Substitutions in a nanobody against an archaeal ribosomal protein

The target is a ribosomal L7Ae/L30e/S12e/Gadd45 family protein from Archaea.

Target sequence: MAKAQDKTVKDIKALLEKKKILIGTKTTLKALRAGKLAKAFLAINCSEATKEDLRHYTTGSSVEVVQTHLNSEELGVVCKKSFTVSLLGVLK

Starting nanobody (VHH), numbered sequentially rather than by an antibody scheme: QVQLVESGGGLVQPGGRLRLSCAASGFTDDLLVAQWYRQSPGTERELVAAILYIDDSTDYGDSVKGRFTISRDNAKTTVYLEMNSLKPEDTATYYCSASRYGEKYWGRGTQVTVSS

Here is the predicted structure of the unmutated complex.
Amino acid sequence: MAKAQDKTVKDIKALLEKKKILIGTKTTLKALRAGKLAKAFLAINCSEATKEDLRHYTTGSSVEVVQTHLNSEELGVVCKKSFTVSLLGVLK
Amino acid sequence: QVQLVESGGGLVQPGGRLRLSCAASGFTDDLLVAQWYRQSPGTERELVAAILYIDDSTDYGDSVKGRFTISRDNAKTTVYLEMNSLKPEDTATYYCSASRYGEKYWGRGTQVTVSS
Repeated sequence: MAKAQDKTVKDIKALLEKKKILIGTKTTLKALRAGKLAKAFLAINCSEATKEDLRHYTTGSSVEVVQTHLNSEELGVVCKKSFTVSLLGVLK
Repeated sequence: QVQLVESGGGLVQPGGRLRLSCAASGFTDDLLVAQWYRQSPGTERELVAAILYIDDSTDYGDSVKGRFTISRDNAKTTVYLEMNSLKPEDTATYYCSASRYGEKYWGRGTQVTVSS
């Protein structure tokens, strides 16, 4: 329901205020490969290539992968970016 | 379903102001984002402004920062674009858009013409 999904948006906004979030696919995957990622948020239209990379690097790990119900335009607005955002990372 | 209808467009002189309205009808209580776009003939549609309903945070295209303000009413039924210091390059069809978690809705547009 929309209220539960609003919590996801509020959580992301709080992490942005704490400067614990990485914005964008390249930066997030780099941190993931380096073992520095605690959590990732995906847009609903995140590419299949990106989803495959996430599955590959998170298999057997404690990294939480959250499939949001937001498209990349909505995530961009949430992050206050003028560009679309498909992937967000949360640092350990 | 959400239906969006823009109004408030028209002809205005350079330096003038206009206020556009976007009236939303249908199930509007779970809308997340509202946006204004504009398009001139022969160009790509350009994002003008966005508002996030959850906390009213806003963002603007570089060409309109400081001149345009997006806002909305408390009931989430109307989104506004206050346009100040209008320039001929602001001439375009302005479209309202709203999004609910991946579902995007568009209005049919309202014409703004800035001309002496």

All structures and effects on binding here are computed, not measured, and reflect how a structure prediction model judges the interface.

Q: What does R100A, in the nanobody's CDR3, do to the starting design?

A: The predicted effect is negative. Arg100 only grazes the target's Glu74, yet the alanine mutant cannot be placed on the target with confidence. So faint a contact does not explain the loss, though the arginine may help shape the loop. The starting design remains the parent, the best so far and the basis for the next mutant.

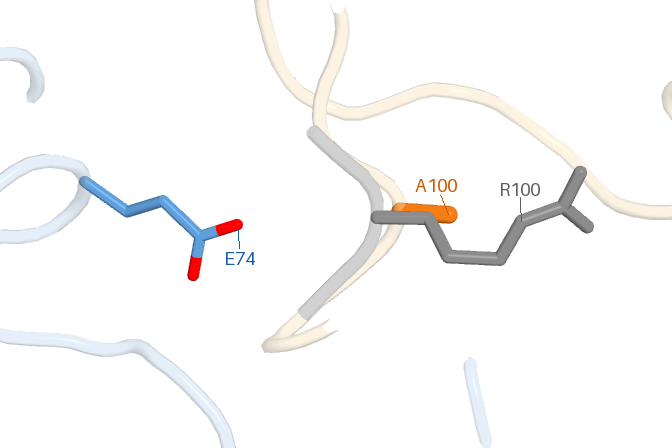
R100A beside target Glu74, with the old side chain in gray, the new one in orange and the target in blue. Dashes in these pictures mark polar contacts in a single prediction; some don't hold up in repeat predictions, and the text doesn't count them.

Q: How does I54L, in CDR2, compare with the parent?

A: Its predicted effect is positive. Ile54 lies against Asp6, Val9 and Lys10 on the target's N-terminal helix, and leucine keeps Asp6 and Val9. Elsewhere, the nanobody's framework residue Leu47 comes to rest on target Ser82. Leucine is the same size as isoleucine but branches farther from the backbone, which may suit this helix surface better. I54L is carried forward.

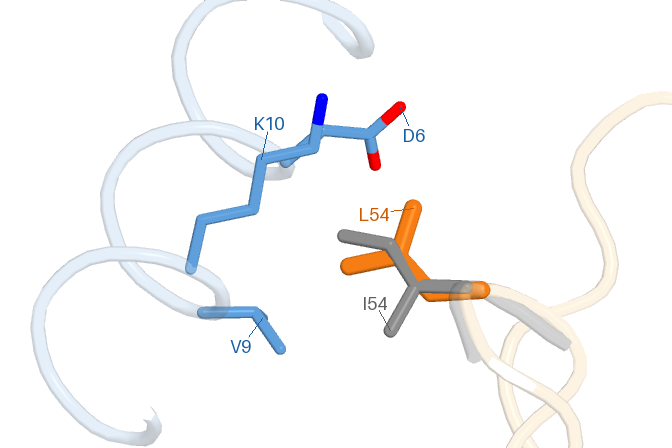
I54L with target Asp6, Val9 and Lys10.

Q: What follows from D59N, also in CDR2?

A: The substitution has a positive predicted effect. Asp59 rests against target Lys80. Asparagine keeps that contact and adds a hydrogen bond to the backbone of target Lys81, while the nanobody's Leu32 loses touch with target Leu70. An amide can donate a hydrogen bond to a backbone carbonyl, which a charged carboxylate cannot, and this may explain the gain. D59N joins I54L in the parent.

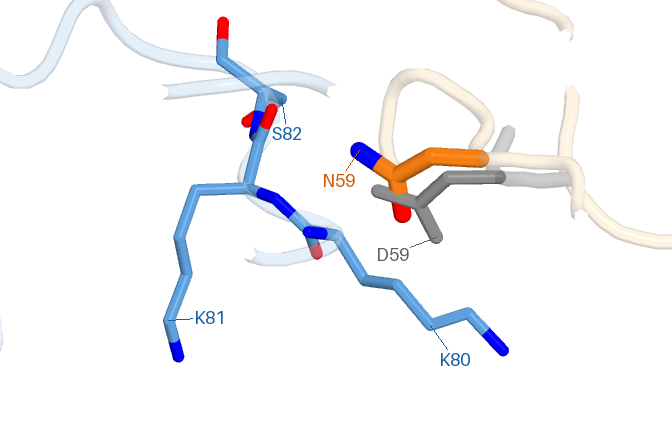
D59N with target Lys80, Lys81 and Ser82.

Q: What happens with Y101R, in CDR3?

A: The predicted effect is strongly negative. Tyr101 nestles against target Gln5, His69 and Leu70, and hydrogen-bonds to target Asp6 through its side chain and Glu74 through its backbone. The arginine mutant has no reliable bound model. In this parent, a flexible, charged side chain seems a poor replacement for a ring that spans the target's helix and loop. Tyr101 stays.

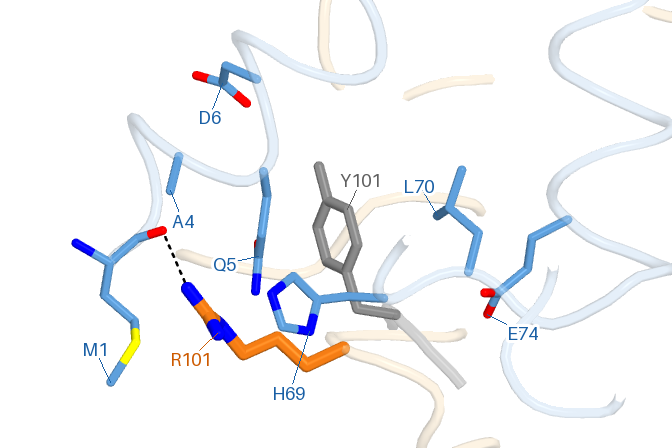
Y101R among target residues including Gln5, Asp6, His69, Leu70 and Glu74.

Q: How does L54M, in CDR2, fare?

A: It is predicted to be neutral. In the current parent, Leu54 touches target Val9 and Lys10, and methionine reaches Asp6 as well. Both side chains are hydrophobic and unbranched at the beta carbon, so they plausibly fit the helix about equally well. The wider reach brings no clear gain, and the parent keeps Leu54.

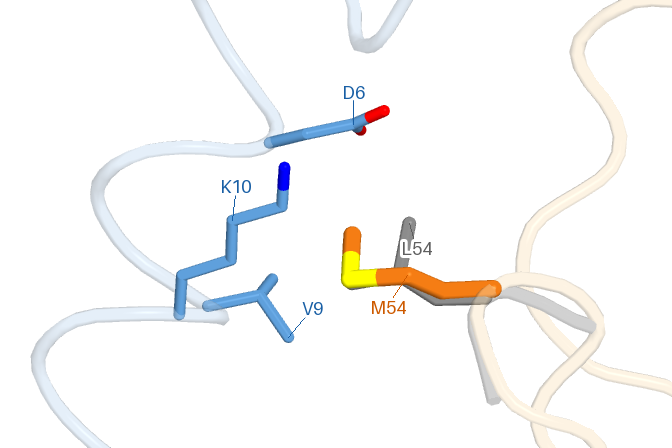
L54M with target Asp6, Val9 and Lys10.

Q: What is the effect of Y101Q, in CDR3?

A: Against this parent, the prediction is strongly negative. Where tyrosine engages target Gln5, Asp6, His69, Leu70 and Glu74, the glutamine mutant's placement is too uncertain for contacts to be read. Glutamine can form hydrogen bonds but lacks the broad ring surface, and the rest of this particular interface apparently cannot make up the difference. The substitution is dropped.

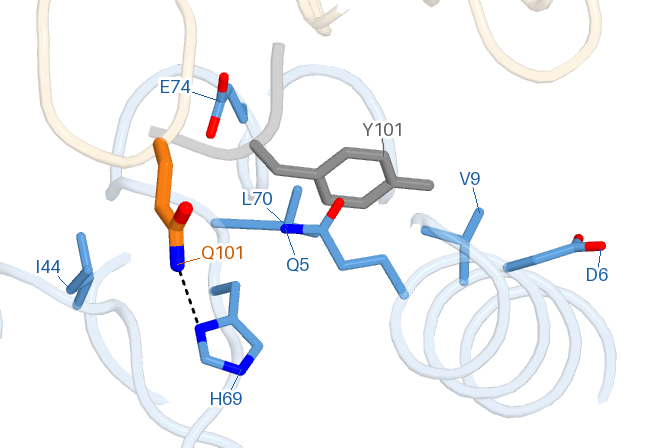
Y101Q with nearby target residues, including Gln5, Asp6, His69, Leu70 and Glu74.

Q: What does Y101V do at the same position?

A: Its predicted effect is strongly negative. No trustworthy complex emerges for the mutant. Valine is hydrophobic, but it is probably too short to cover tyrosine's patch on target Gln5, His69 and Leu70, and it has no polar side-chain group to offer Asp6. The parent is unchanged.

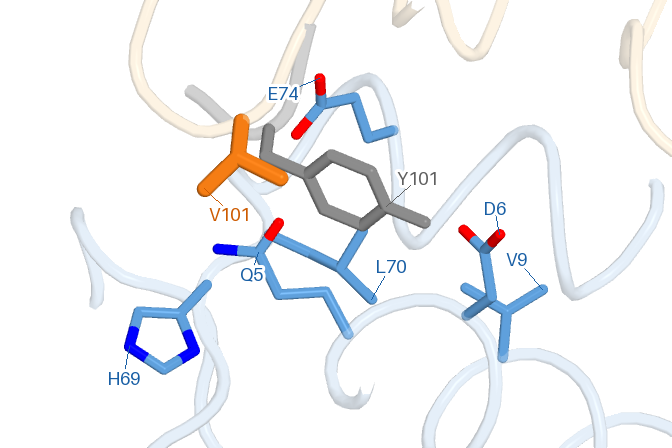
Y101V laid onto the parent's pose, with target Gln5, Asp6, Val9, His69, Leu70 and Glu74.

Q: How does the design respond to I51V, in CDR2?

A: The predicted effect is neutral. Isoleucine and valine alike only brush target Val77, so removing a methylene group here probably changes little of the binding surface. The nanobody's Tyr101 loses its contact with target His69 at no evident cost. Ile51 is retained.

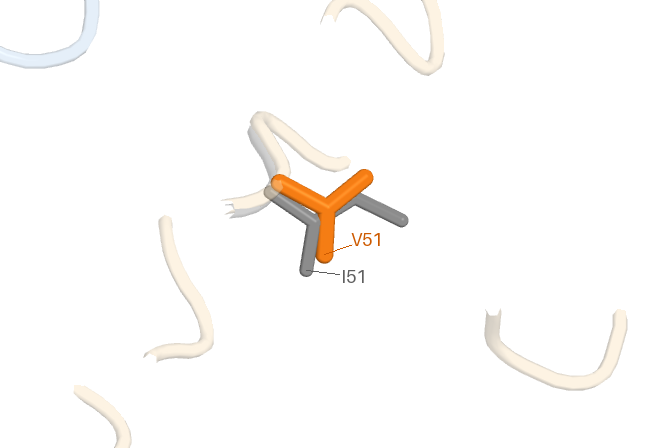
I51V, with no target residue close enough to be drawn.

Q: What comes of S57V, in CDR2?

A: This mutant's predicted effect is negative. Ser57 makes only marginal contact with target Lys13 in the parent, although the two share a hydrogen bond in the starting model. Valine leans on target Lys80 instead. A small hydroxyl group may suit this spot between lysines better than a branched hydrocarbon does. The parent keeps Ser57.

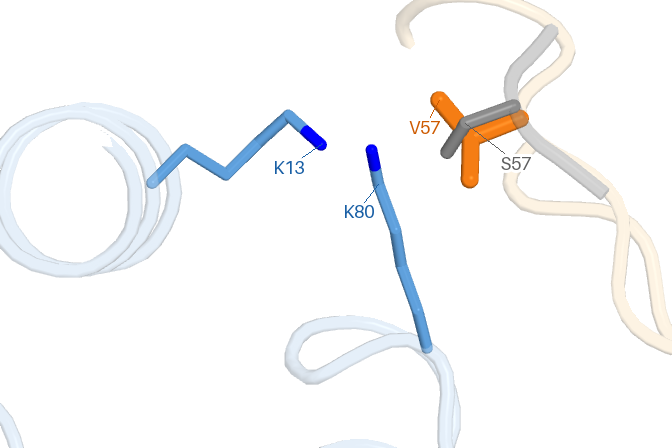
S57V with target Lys13 and Lys80.

Q: How does K104S, in CDR3, compare with the parent?

A: The predicted effect is positive. Lys104 lies against target Glu73 and forms a salt bridge with it, whereas serine hydrogen-bonds to Asn71 in the adjoining target loop. An exposed salt bridge often contributes little, because its partners must shed water and lose mobility. A shorter side chain may simply let CDR3 settle more comfortably. The parent becomes I54L+D59N+K104S.

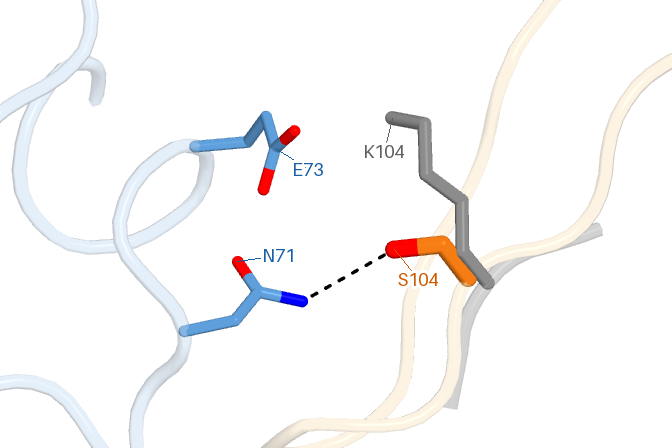
K104S with target Asn71 and Glu73.

Q: What happens with G102I, in CDR3?

A: The computed effect is strongly negative. The backbone of Gly102 hydrogen-bonds to target Glu74, and with isoleucine there the nanobody finds no dependable position. Glycine allows close approach and backbone angles that a beta-branched residue resists, so crowding or a distorted loop is a likely cause. Gly102 stays.

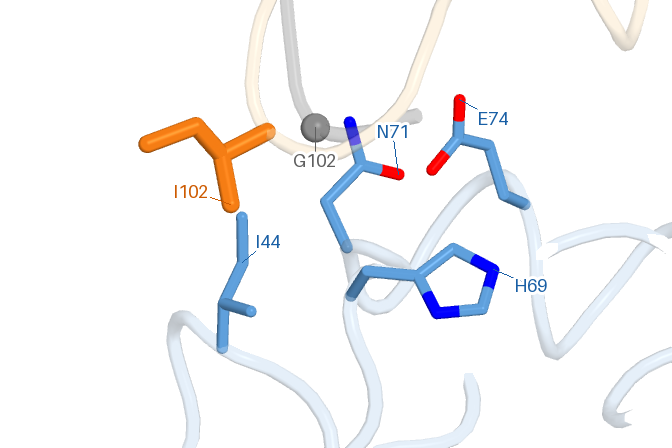
G102I laid onto the parent's pose, with target Ile44, His69, Asn71 and Glu74.

Q: What does Q35A, in CDR1, do?

A: Its predicted effect is neutral. Gln35 touches target Val77, while alanine has no consistent partner. The nanobody also loses the contact of Val33 with target Glu74 and a hydrogen bond from Asn59, which in this parent goes to the backbone of target Lys80. In exchange, the backbones of its Thr58 and Gly102 bond to target Lys80 and His69, respectively. These changes may cancel out, and Gln35 is kept.

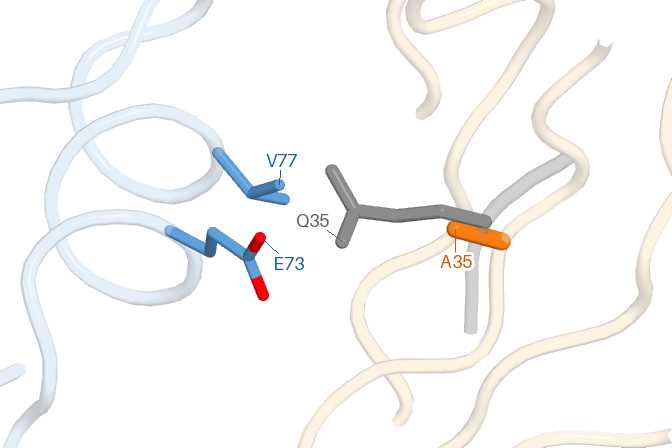
Q35A with target Glu73 and Val77.

Q: How does E103N, in CDR3, fare?

A: The prediction is essentially unchanged. Both glutamate and asparagine merely skim target Asn71, which suggests that the charge at this position matters little. The neighboring Gly102 gains a backbone hydrogen bond to that same target residue, without a clear benefit. The parent retains Glu103.

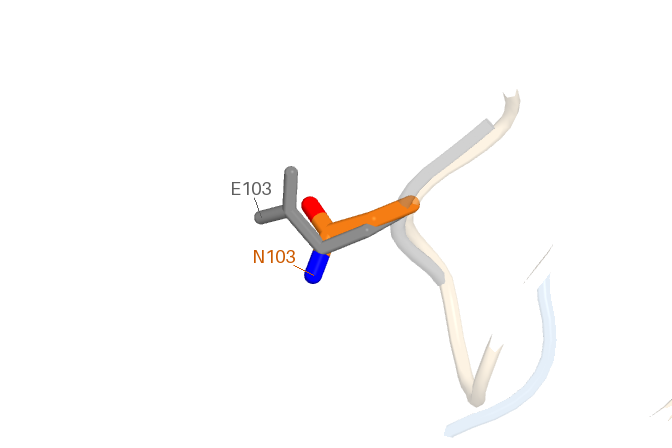
E103N, with no target residue near enough to be shown.

Q: What follows from S104A, in CDR3?

A: The predicted effect is neutral. Alanine gives up serine's hydrogen bond to target Asn71 and is left in only slight contact with it, while the nanobody's Gly102 gains a backbone-to-backbone bond with target His69. Since alanine does about as well as serine, the earlier gain from K104S probably owes more to removing lysine than to adding a hydroxyl. Ser104 remains in the parent.

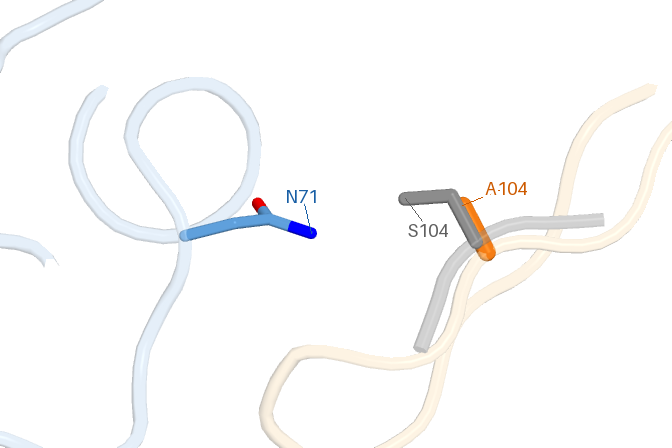
S104A with target Asn71.

Q: What does Y101Q do in CDR3 of the current parent, I54L+D59N+K104S?

A: Here its predicted effect is neutral. Tyrosine's side-chain contacts with target Gln5, Asp6, His69 and Leu70 disappear. Glutamine instead touches target Met1 and hydrogen-bonds to that residue's backbone, while its own backbone bonds to target Gln5 and Glu74. The nanobody's Leu32 also picks up target Gln5 and Val9, and its Arg100 backbone bonds to Glu74.

The same substitution is strongly negative in the earlier parent, which differs only in having Lys104. Ser104 may leave the loop room for another arrangement, though some of the contrast could be variability in the prediction. With no gain from glutamine, Tyr101 stays.

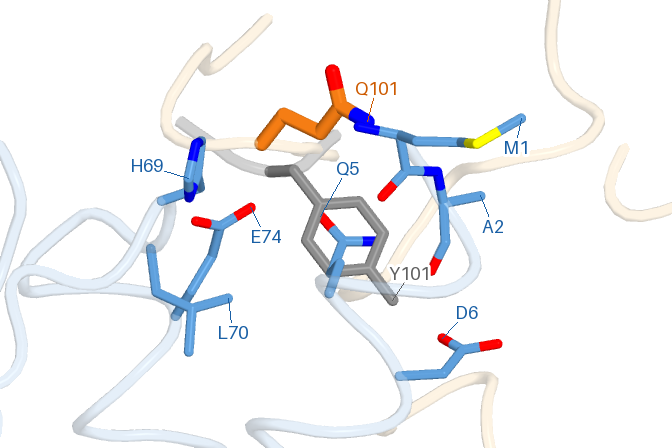
Y101Q with target Met1, Ala2, Gln5, Asp6, His69, Leu70 and Glu74.

Q: How does the design respond to S99G, in CDR3?

A: The predicted effect is positive. Ser99 touches target Glu74 and hydrogen-bonds to it, whereas glycine hardly reaches it. New backbone hydrogen bonds appear along CDR3, linking Arg100 to target Glu74, and Gly102 to target Asn71 and the His69 backbone. Glycine's small size and flexibility may let the loop lie more snugly, outweighing the lost side-chain bond. S99G is carried forward.

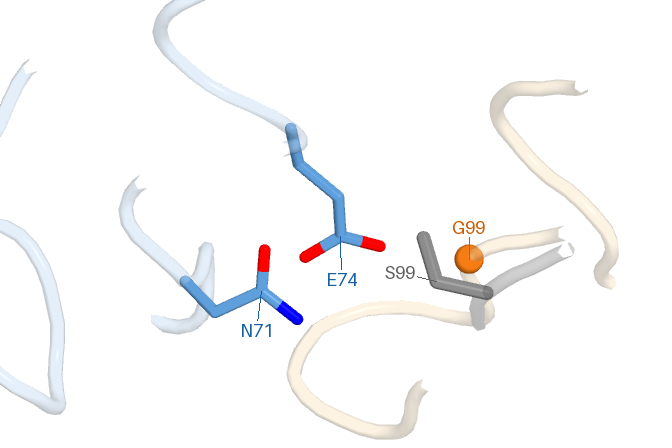
S99G with target Asn71 and Glu74.

The best design overall is I54L+D59N+S99G+K104S. Its interface is modelled with confidence, and the combined predicted effect relative to the start is strongly positive.

Final sequence: QVQLVESGGGLVQPGGRLRLSCAASGFTDDLLVAQWYRQSPGTERELVAAILYLDDSTNYGDSVKGRFTISRDNAKTTVYLEMNSLKPEDTATYYCSAGRYGESYWGRGTQVTVSS

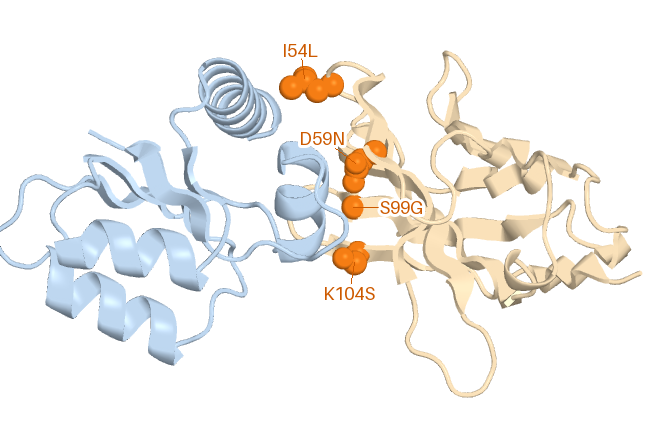
The whole final complex, with the target in pale blue, the nanobody in pale orange and the side chains that differ from the start as orange spheres.

For this target, the predictions favor a CDR3 whose backbone, from Arg100 to Gly102, hydrogen-bonds to target His69, Asn71 and Glu74. That goes with glycine at nanobody positions 99 and 102 and a small residue, serine or alanine, at 104. Tyrosine is the dependable choice at 101, where it meets target Gln5, Asp6 and Leu70. Glutamine matches it only in the parent carrying Ser104.

Around that loop, the predictions favor hydrophobic side chains against the target's helices. The nanobody's Leu32, Val33 and Ala50 cover target Glu74 and Val77, Leu52 lies along target Lys13, and leucine or methionine at 54 meets target Asp6, Val9 and Lys10. Polar residues complete the surface, with Asp55 and Ser57 facing target Lys13 and Asn59 bonding to the backbone of the target's Lys80 loop. Nanobody positions 35, 51 and 103 tolerate the substitutions tried.

The choices to avoid, as far as the predictions go, are alanine at 100, arginine or valine at 101, a bulky residue such as isoleucine at 102, and valine at 57. They also argue against keeping a side chain merely because it makes a salt bridge or hydrogen bond, since the modelled interface improves when Lys104 and Ser99 give way to smaller residues.